The target was a phage tail assembly protein from Marinomonas, possibly a single domain of it: MSKELLKEKEVALSDGRIVKVRKPKLRDIRIHFSEPNLEERQIAIVGTLAQMTVDELDALDYDDFILLKDTAESFLSSTGAVA

The starting antibody Fv, numbered sequentially along each chain, was: VH: EVKLEESGGGLVQPGGSLKLSCAASGFTFSSYGMSWVRQTPDKRLELVAATYGGSSGTYYPDSVKGRFTISRDRAKNTLYLQMSSLKSEDTAMYYCTRAEGFNRNTFEYWGQGTLVTVSA VL: DIVMTQSQKFMSTSVGDRVTVTCKASQNIYLFLAWYQQKPGQSPKGLIYSADDRFSGVPDRFIGSGSGTDFTLTISNVQSGDLAEYFCQQHYTRPLTFGAGTKLELK

Modelled complex:
Amino acid sequence: MSKELLKEKEVALSDGRIVKVRKPKLRDIRIHFSEPNLEERQIAIVGTLAQMTVDELDALDYDDFILLKDTAESFLSSTGAVA
Amino acid sequence: EVKLEESGGGLVQPGGSLKLSCAASGFTFSSYGMSWVRQTPDKRLELVAATYGGSSGTYYPDSVKGRFTISRDRAKNTLYLQMSSLKSEDTAMYYCTRAEGFNRNTFEYWGQGTLVTVSA
Amino acid sequence: DIVMTQSQKFMSTSVGDRVTVTCKASQNIYLFLAWYQQKPGQSPKGLIYSADDRFSGVPDRFIGSGSGTDFTLTISNVQSGDLAEYFCQQHYTRPLTFGAGTKLELK
Repeated sequence: MSKELLKEKEVALSDGRIVKVRKPKLRDIRIHFSEPNLEERQIAIVGTLAQMTVDELDALDYDDFILLKDTAESFLSSTGAVA
Repeated sequence: EVKLEESGGGLVQPGGSLKLSCAASGFTFSSYGMSWVRQTPDKRLELVAATYGGSSGTYYPDSVKGRFTISRDRAKNTLYLQMSSLKSEDTAMYYCTRAEGFNRNTFEYWGQGTLVTVSA
Repeated sequence: DIVMTQSQKFMSTSVGDRVTVTCKASQNIYLFLAWYQQKPGQSPKGLIYSADDRFSGVPDRFIGSGSGTDFTLTISNVQSGDLAEYFCQQHYTRPLTFGAGTKLELK
């Protein structure tokens, strides 16, 4: 039986903030399906998972946004299921 | 167990100053966003100051910007609110709050509050 | 600013009932909605964030729902300890704004 290993990950941003990024549920992604621009949808999903306001998200250094995005994507690349 | 204890409230005249304190325990203080939320006599709630983990990142609404300053002392696990140029509109119960995470904009734990009364 | 409207200031219920508190946002806030409980003479506490996620230690009879502009907090199997005022809050954009509250009273 598989165990759920992580429900969130912490990310240290360049300005010293630590942001918690939660493991996505389908609803966290689906609520953004009405956004047809793929890049805008991805930004909105990251904001949802990091629990950031629009103002906070828009103020991120781009490298910090990429770090949050990569952290969110790391939940999708997990192969931690066990037989 | 998360514990937040406010102090420093009281009666002040318009134009006066107060410094509120919040002693925090039961969690890693530097890992969480902390905020001050006030409740006016008509029960309305308003965020008046927030700080995030790390060396930067404060927020103030326009109603208090320039008059209120949030800070924390990591050695003492204490959050502060320095209030100046107080107005009658600032009369409220002031709550210290901890977010679920560093930059989450929700208020999971609240202290018992400290009353500030600004009276001419 | 996003205006949060709780159209009912007071609601009456009985122990064991199901009651639903509503909250309407003046614009799309997606899932960025939180609920707080304040019992008489006490400080608020967090119940729900992100529309339907319970904070740690919140009983599962508190159920958040909704998205977009229309949100609900449902309390199943109401208990006498649920006599309180309930506030919604959007956490989508600044300034963060609260509803005016709904006071739940027992009949």

No experiment stands behind the structures or binding outcomes described here; all are computed predictions.

In round 1, light F32Y yielded a binder predicted to grip the target less firmly than its parent, the starting design. Light F32, in CDR-L1, had rested against T48 on a target helix, whereas the variant could not be placed reliably. Tyrosine adds only a hydroxyl, which suggested little room at the tip of the ring.

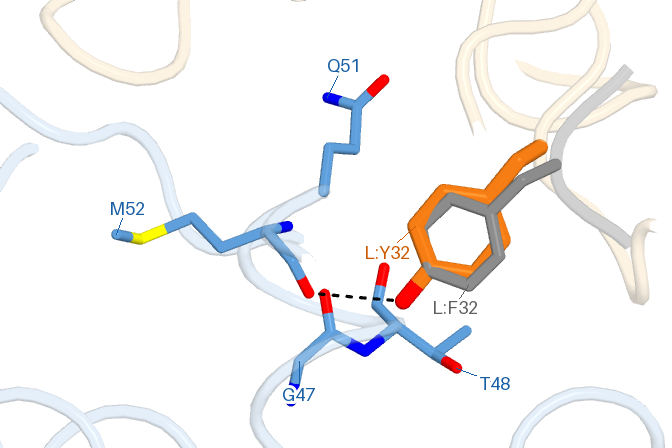
Light F32Y, with the old side chain in gray, the new one in orange, and target G47, T48, Q51 and M52 in blue. Only one of the repeated predictions is pictured each time, with dashes for its possible hydrogen bonds; the discussion ignores those that don't recur across predictions.

When light L31M was introduced in round 2, predicted binding weakened. This CDR-L1 leucine had lain against target R27 and I31, and methionine gave no dependable pose. Both side chains are nonpolar, so the longer, more flexible one may simply have fitted the helix less well.

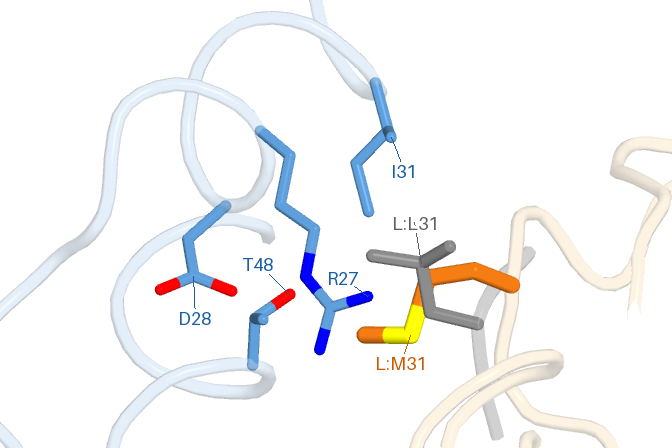
Light L31M beside target R27, D28, I31 and T48.

For heavy S31D/N103A, in round 3, binding was expected to fall. Heavy S31 in CDR-H1 had made no consistent contact, while heavy N103 in CDR-H3 had packed against target V19. Trimming that side chain was a plausible cost, but the variant's placement was uncertain and the two substitutions were never separated.

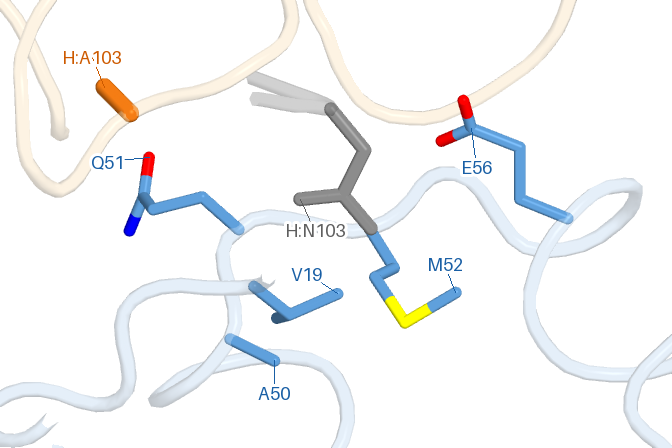
Heavy N103A, overlaid on the parent's pose, near target V19, Q51 and E56.

Between the parent and the light L31P variant of round 4, the better predicted binder was the parent, by far. Leucine's packing against target R27 and I31 gave way to an unresolved complex. Proline has less reach and restricts the backbone, so it may also have distorted CDR-L1.

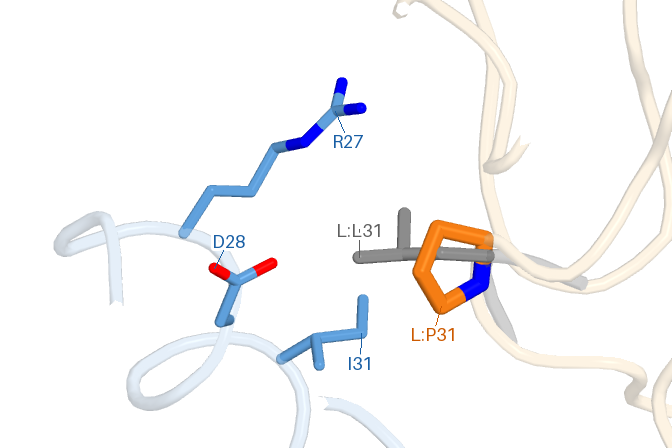
Light L31P, overlaid on the parent's pose, with target R27, D28 and I31.

Round 5 set light L31F against the parent: much weaker, by prediction. No trustworthy pose emerged to show how the ring met target R27 and I31. A rigid aromatic group was probably a poor match for the space leucine had occupied. The starting design remained the parent.

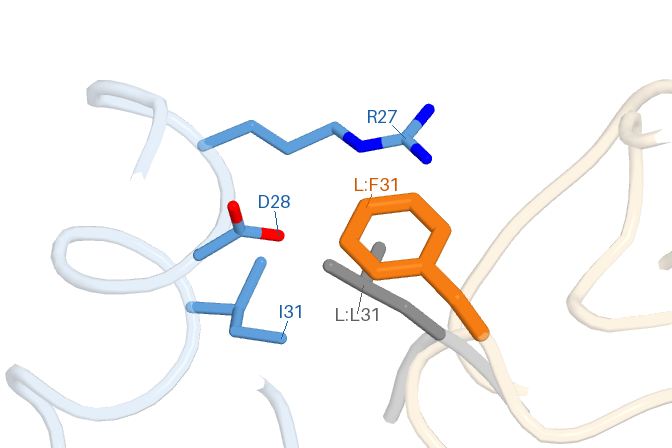
Light L31F next to target R27, D28 and I31.

On the prediction for round 6, light F32H made binding stronger, and the variant became the parent. Where phenylalanine had packed against target T48, histidine only grazed target G47, T48 and M52. Heavy Y52 gained a hydrogen bond to target R17. Meanwhile, light S50 lost its backbone hydrogen bond with target R27, light D53 its salt bridge to target K25, and light R94 its packing against target E56. These contacts did not readily explain the gain, though a preference for a smaller ring would also fit the tyrosine result.

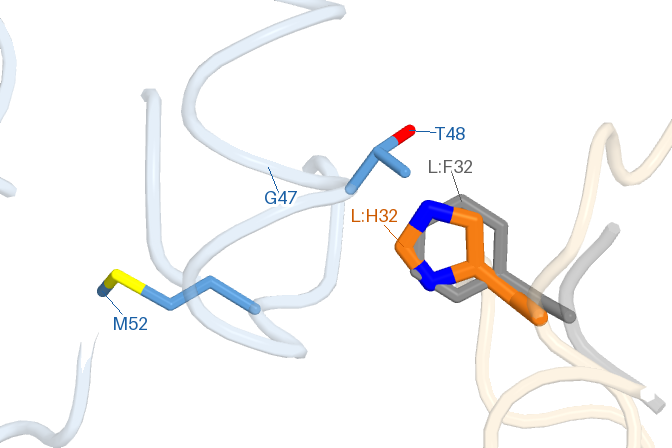
Light F32H with target G47, T48 and M52.

In round 7, light L31D/H32Y produced a binder expected to hold the target far less firmly than the new parent. There, light L31 lay against target R27, D28 and T48, with light H32 skimming the surface alongside; the variant had no reliable pose. Aspartate may have been repelled by target D28, and tyrosine had already fared poorly, but their shares of the loss were unknown.

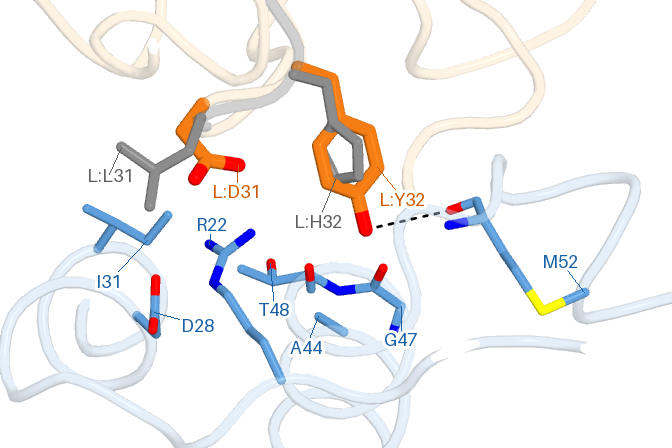
Light L31D/H32Y among target D28, I31, G47, T48 and M52.

With light L31K introduced in round 8, modelled binding was greatly weakened. The variant could not be positioned with confidence, so nothing showed lysine pairing with target D28. A long, charged side chain probably replaced leucine's packing poorly, particularly beside the positive target R27.

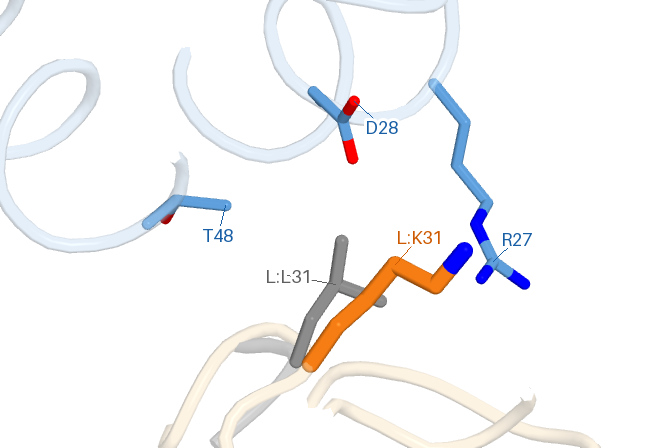
Light L31K, overlaid on the parent's pose, beside target R27, D28 and T48.

For light L31I/T93I, in round 9, the expectation was a drop in binding. Light I31 kept target R27 and T48 as neighbours but exchanged target D28 for target I31. In CDR-L3, light I93 packed against target V54 in place of threonine's hydrogen bond to target D55. Light S50 and D53 regained their links to target R27 and K25, respectively, without rescuing the design. Either altered branching at light 31 or nonpolar bulk near target D55 could have been responsible.

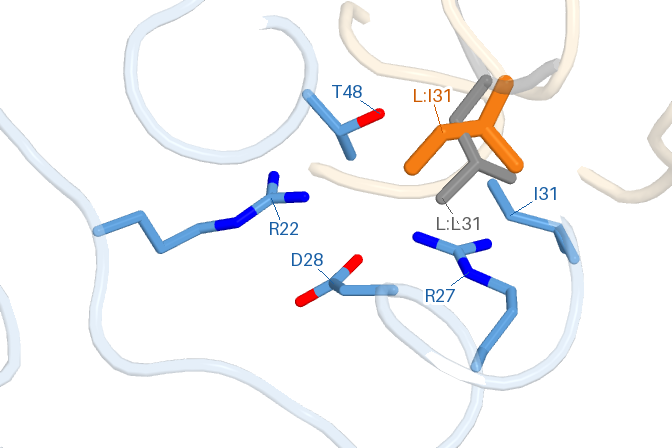
Light L31I with target R27, D28, I31 and T48.

Of the parent and the round 10 variant, heavy E100G/light L31N, the parent was predicted to bind far better. Heavy E100 in CDR-H3 had only brushed target K20 and Q51, while light L31 had packed against target R27, D28 and T48. The variant's pose was unsettled. A polar amide may have been a poor replacement for leucine, and glycine may have loosened CDR-H3.

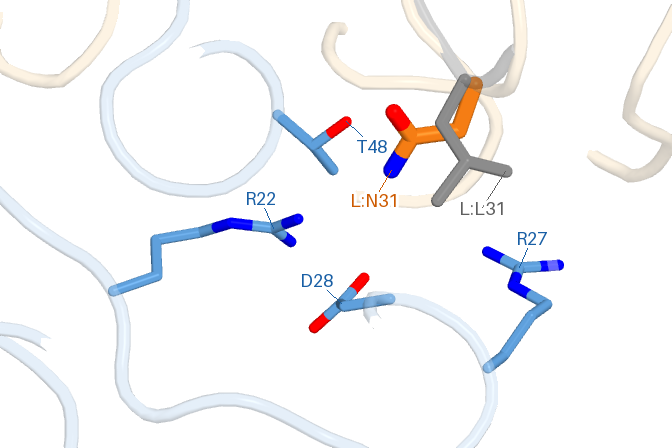
Light L31N, overlaid on the parent's pose, near target R22, R27, D28 and T48.

Round 11 compared heavy F102Y with the parent: stronger in the prediction, and carried forward. Both rings at this CDR-H3 position sat against I18 on a target strand, so the contacts left the gain unexplained. The hydroxyl may have suited the charged surroundings, which included target E10, while the ring preserved the packing.

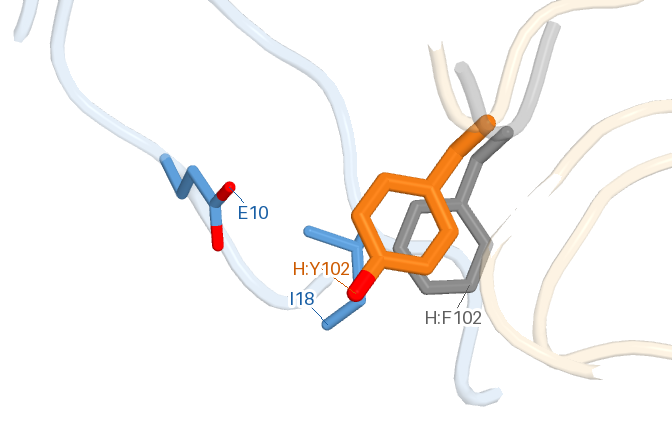
Heavy F102Y beside target E10 and I18.

As computed in round 12, light Y92S made binding weaker. The main-chain hydrogen bond between this CDR-L3 residue and target V54 survived, but its packing against that valine vanished. Light T93 also lost its hydrogen bond to target D55, although light H32 now packed against target T48. The aromatic ring evidently supplied something that backbone pairing alone did not.

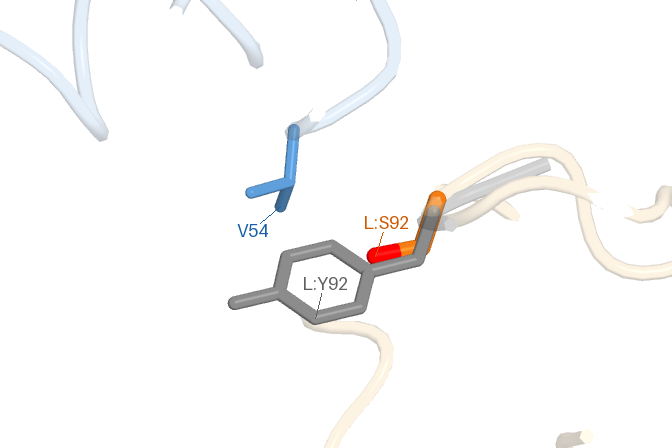
Light Y92S next to target V54.

In round 13, heavy G57E/light T93S gave a binder predicted to grip more firmly, and it became the parent. Heavy G57 in CDR-H2 had lacked a stable contact, and the glutamate lay near target D15, a like charge that would ordinarily repel it. Light S93 gave up threonine's hydrogen bond to target D55 and made only glancing contact with target T53, V54 and D55. Neither change in contacts accounted for the gain, and neither substitution could be credited alone.

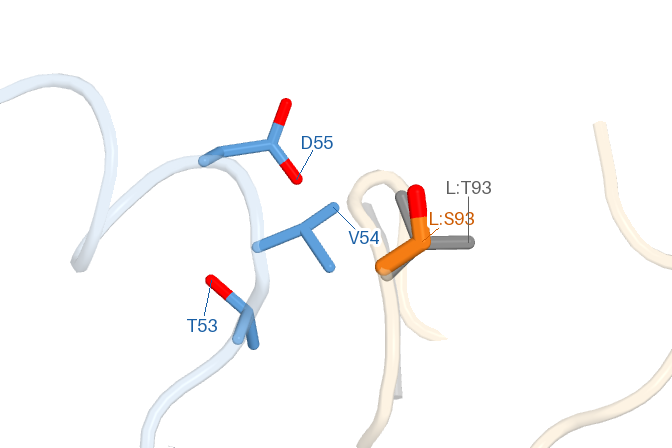
Light T93S with target T53, V54 and D55.

When light S50Q/H91G entered the parent in round 14, predicted binding was essentially unchanged, and the pair was not kept. In CDR-L2, serine's hydrogen bond to target Q51 became glutamine packing against it, plus a hydrogen bond to the backbone of target T48. Light 91 in CDR-L3 stayed at the fringe of target T53, with glycine also brushing target M52. Heavy E57 gained a salt bridge to target R17 and light Y30 reached target A44, for no net benefit.

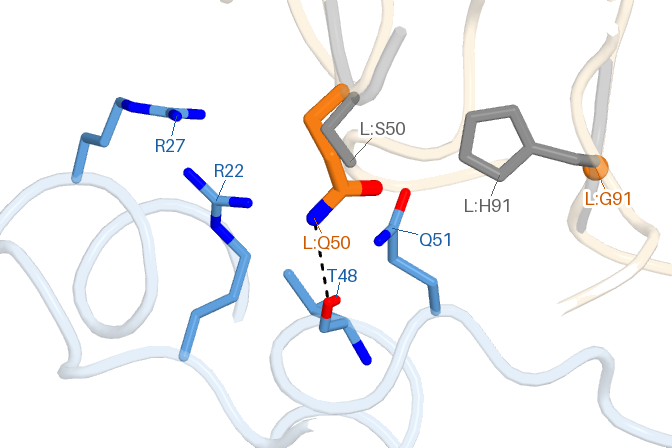
Light S50Q/H91G with target R22, R27, T48 and Q51.

For light L31G/R94K, in round 15, binding was expected to decline. Leucine had packed against target R27, D28, I31 and T48, of which glycine scarcely reached even I31. In CDR-L3, lysine kept arginine's backbone hydrogen bond and packing with target D55 but lost the salt bridge to target E56. Either loss could have mattered, and new links from light D52 to target K25 and light G66 to target R27 did not compensate.

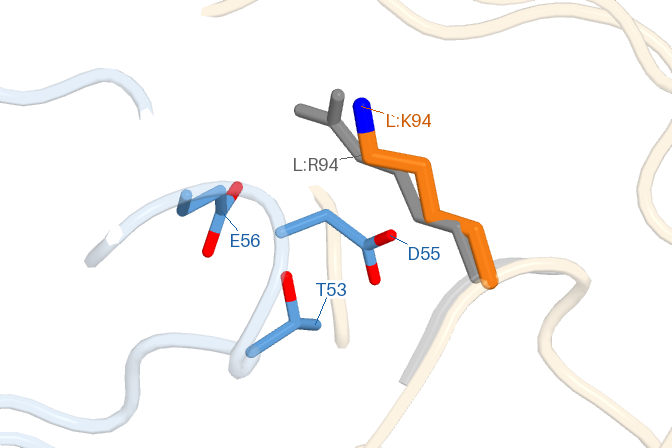
Light R94K beside target T53, D55 and E56.

Between the parent and light S50Q alone, in round 16, neither was predicted to be the better binder, so serine stayed. Glutamine again traded the hydrogen bond to target Q51 for one to the backbone of target T48, and it packed against target R22 and Q51. The cost of ordering a longer side chain may have offset the added contact.

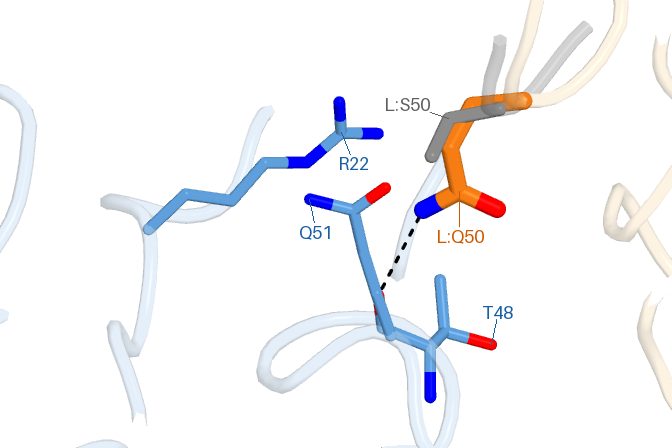
Light S50Q with target R22, T48 and Q51.

The best design overall came from round 13 and carried heavy G57E/F102Y and light F32H/T93S. It was predicted to bind far better than the start, with a confidently modelled interface, and its sequence was: VH: EVKLEESGGGLVQPGGSLKLSCAASGFTFSSYGMSWVRQTPDKRLELVAATYGGSSETYYPDSVKGRFTISRDRAKNTLYLQMSSLKSEDTAMYYCTRAEGYNRNTFEYWGQGTLVTVSA VL: DIVMTQSQKFMSTSVGDRVTVTCKASQNIYLHLAWYQQKPGQSPKGLIYSADDRFSGVPDRFIGSGSGTDFTLTISNVQSGDLAEYFCQQHYSRPLTFGAGTKLELK

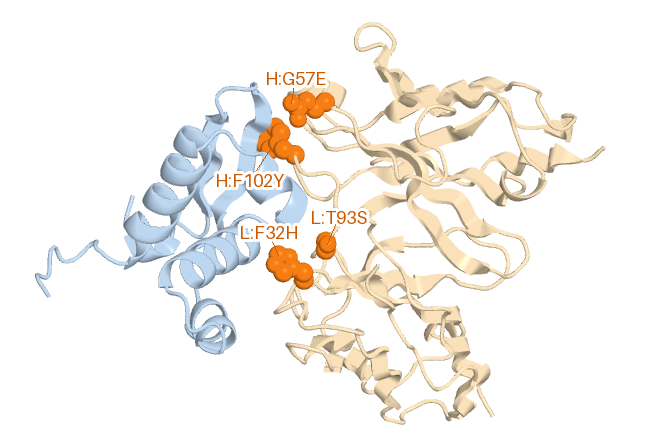
The final complex, with the target in pale blue, the binder in pale orange and the side chains that differ from the start as orange spheres.

Taken together, the predictions favored a medium-sized, branched, nonpolar side chain against target R27, D28, I31 and T48, namely leucine at light 31. Every variant that replaced it fared worse, although only methionine, proline, phenylalanine and lysine were tried alone. Next door at light 32, they favored histidine over phenylalanine, and phenylalanine over tyrosine. Tyrosine did suit heavy 102, against target E10, I18 and K20, and light 92, against target V54.

Polar contacts surrounded this packing in the final model. Target E56 formed salt bridges with heavy R104 and light R94 and hydrogen bonds with heavy Y52 and N105, while light D52 and D53 paired with target R27 and R22, respectively. None of these binder residues was varied alone, so their value remained an inference. Light 50 accepted serine or glutamine beside target Q51, and heavy E57 and light S93 were supported only as a pair. The changes the predictions most clearly disfavored were charge, aromatic bulk or proline at light 31, followed by tyrosine at light 32 and loss of the ring at light 92.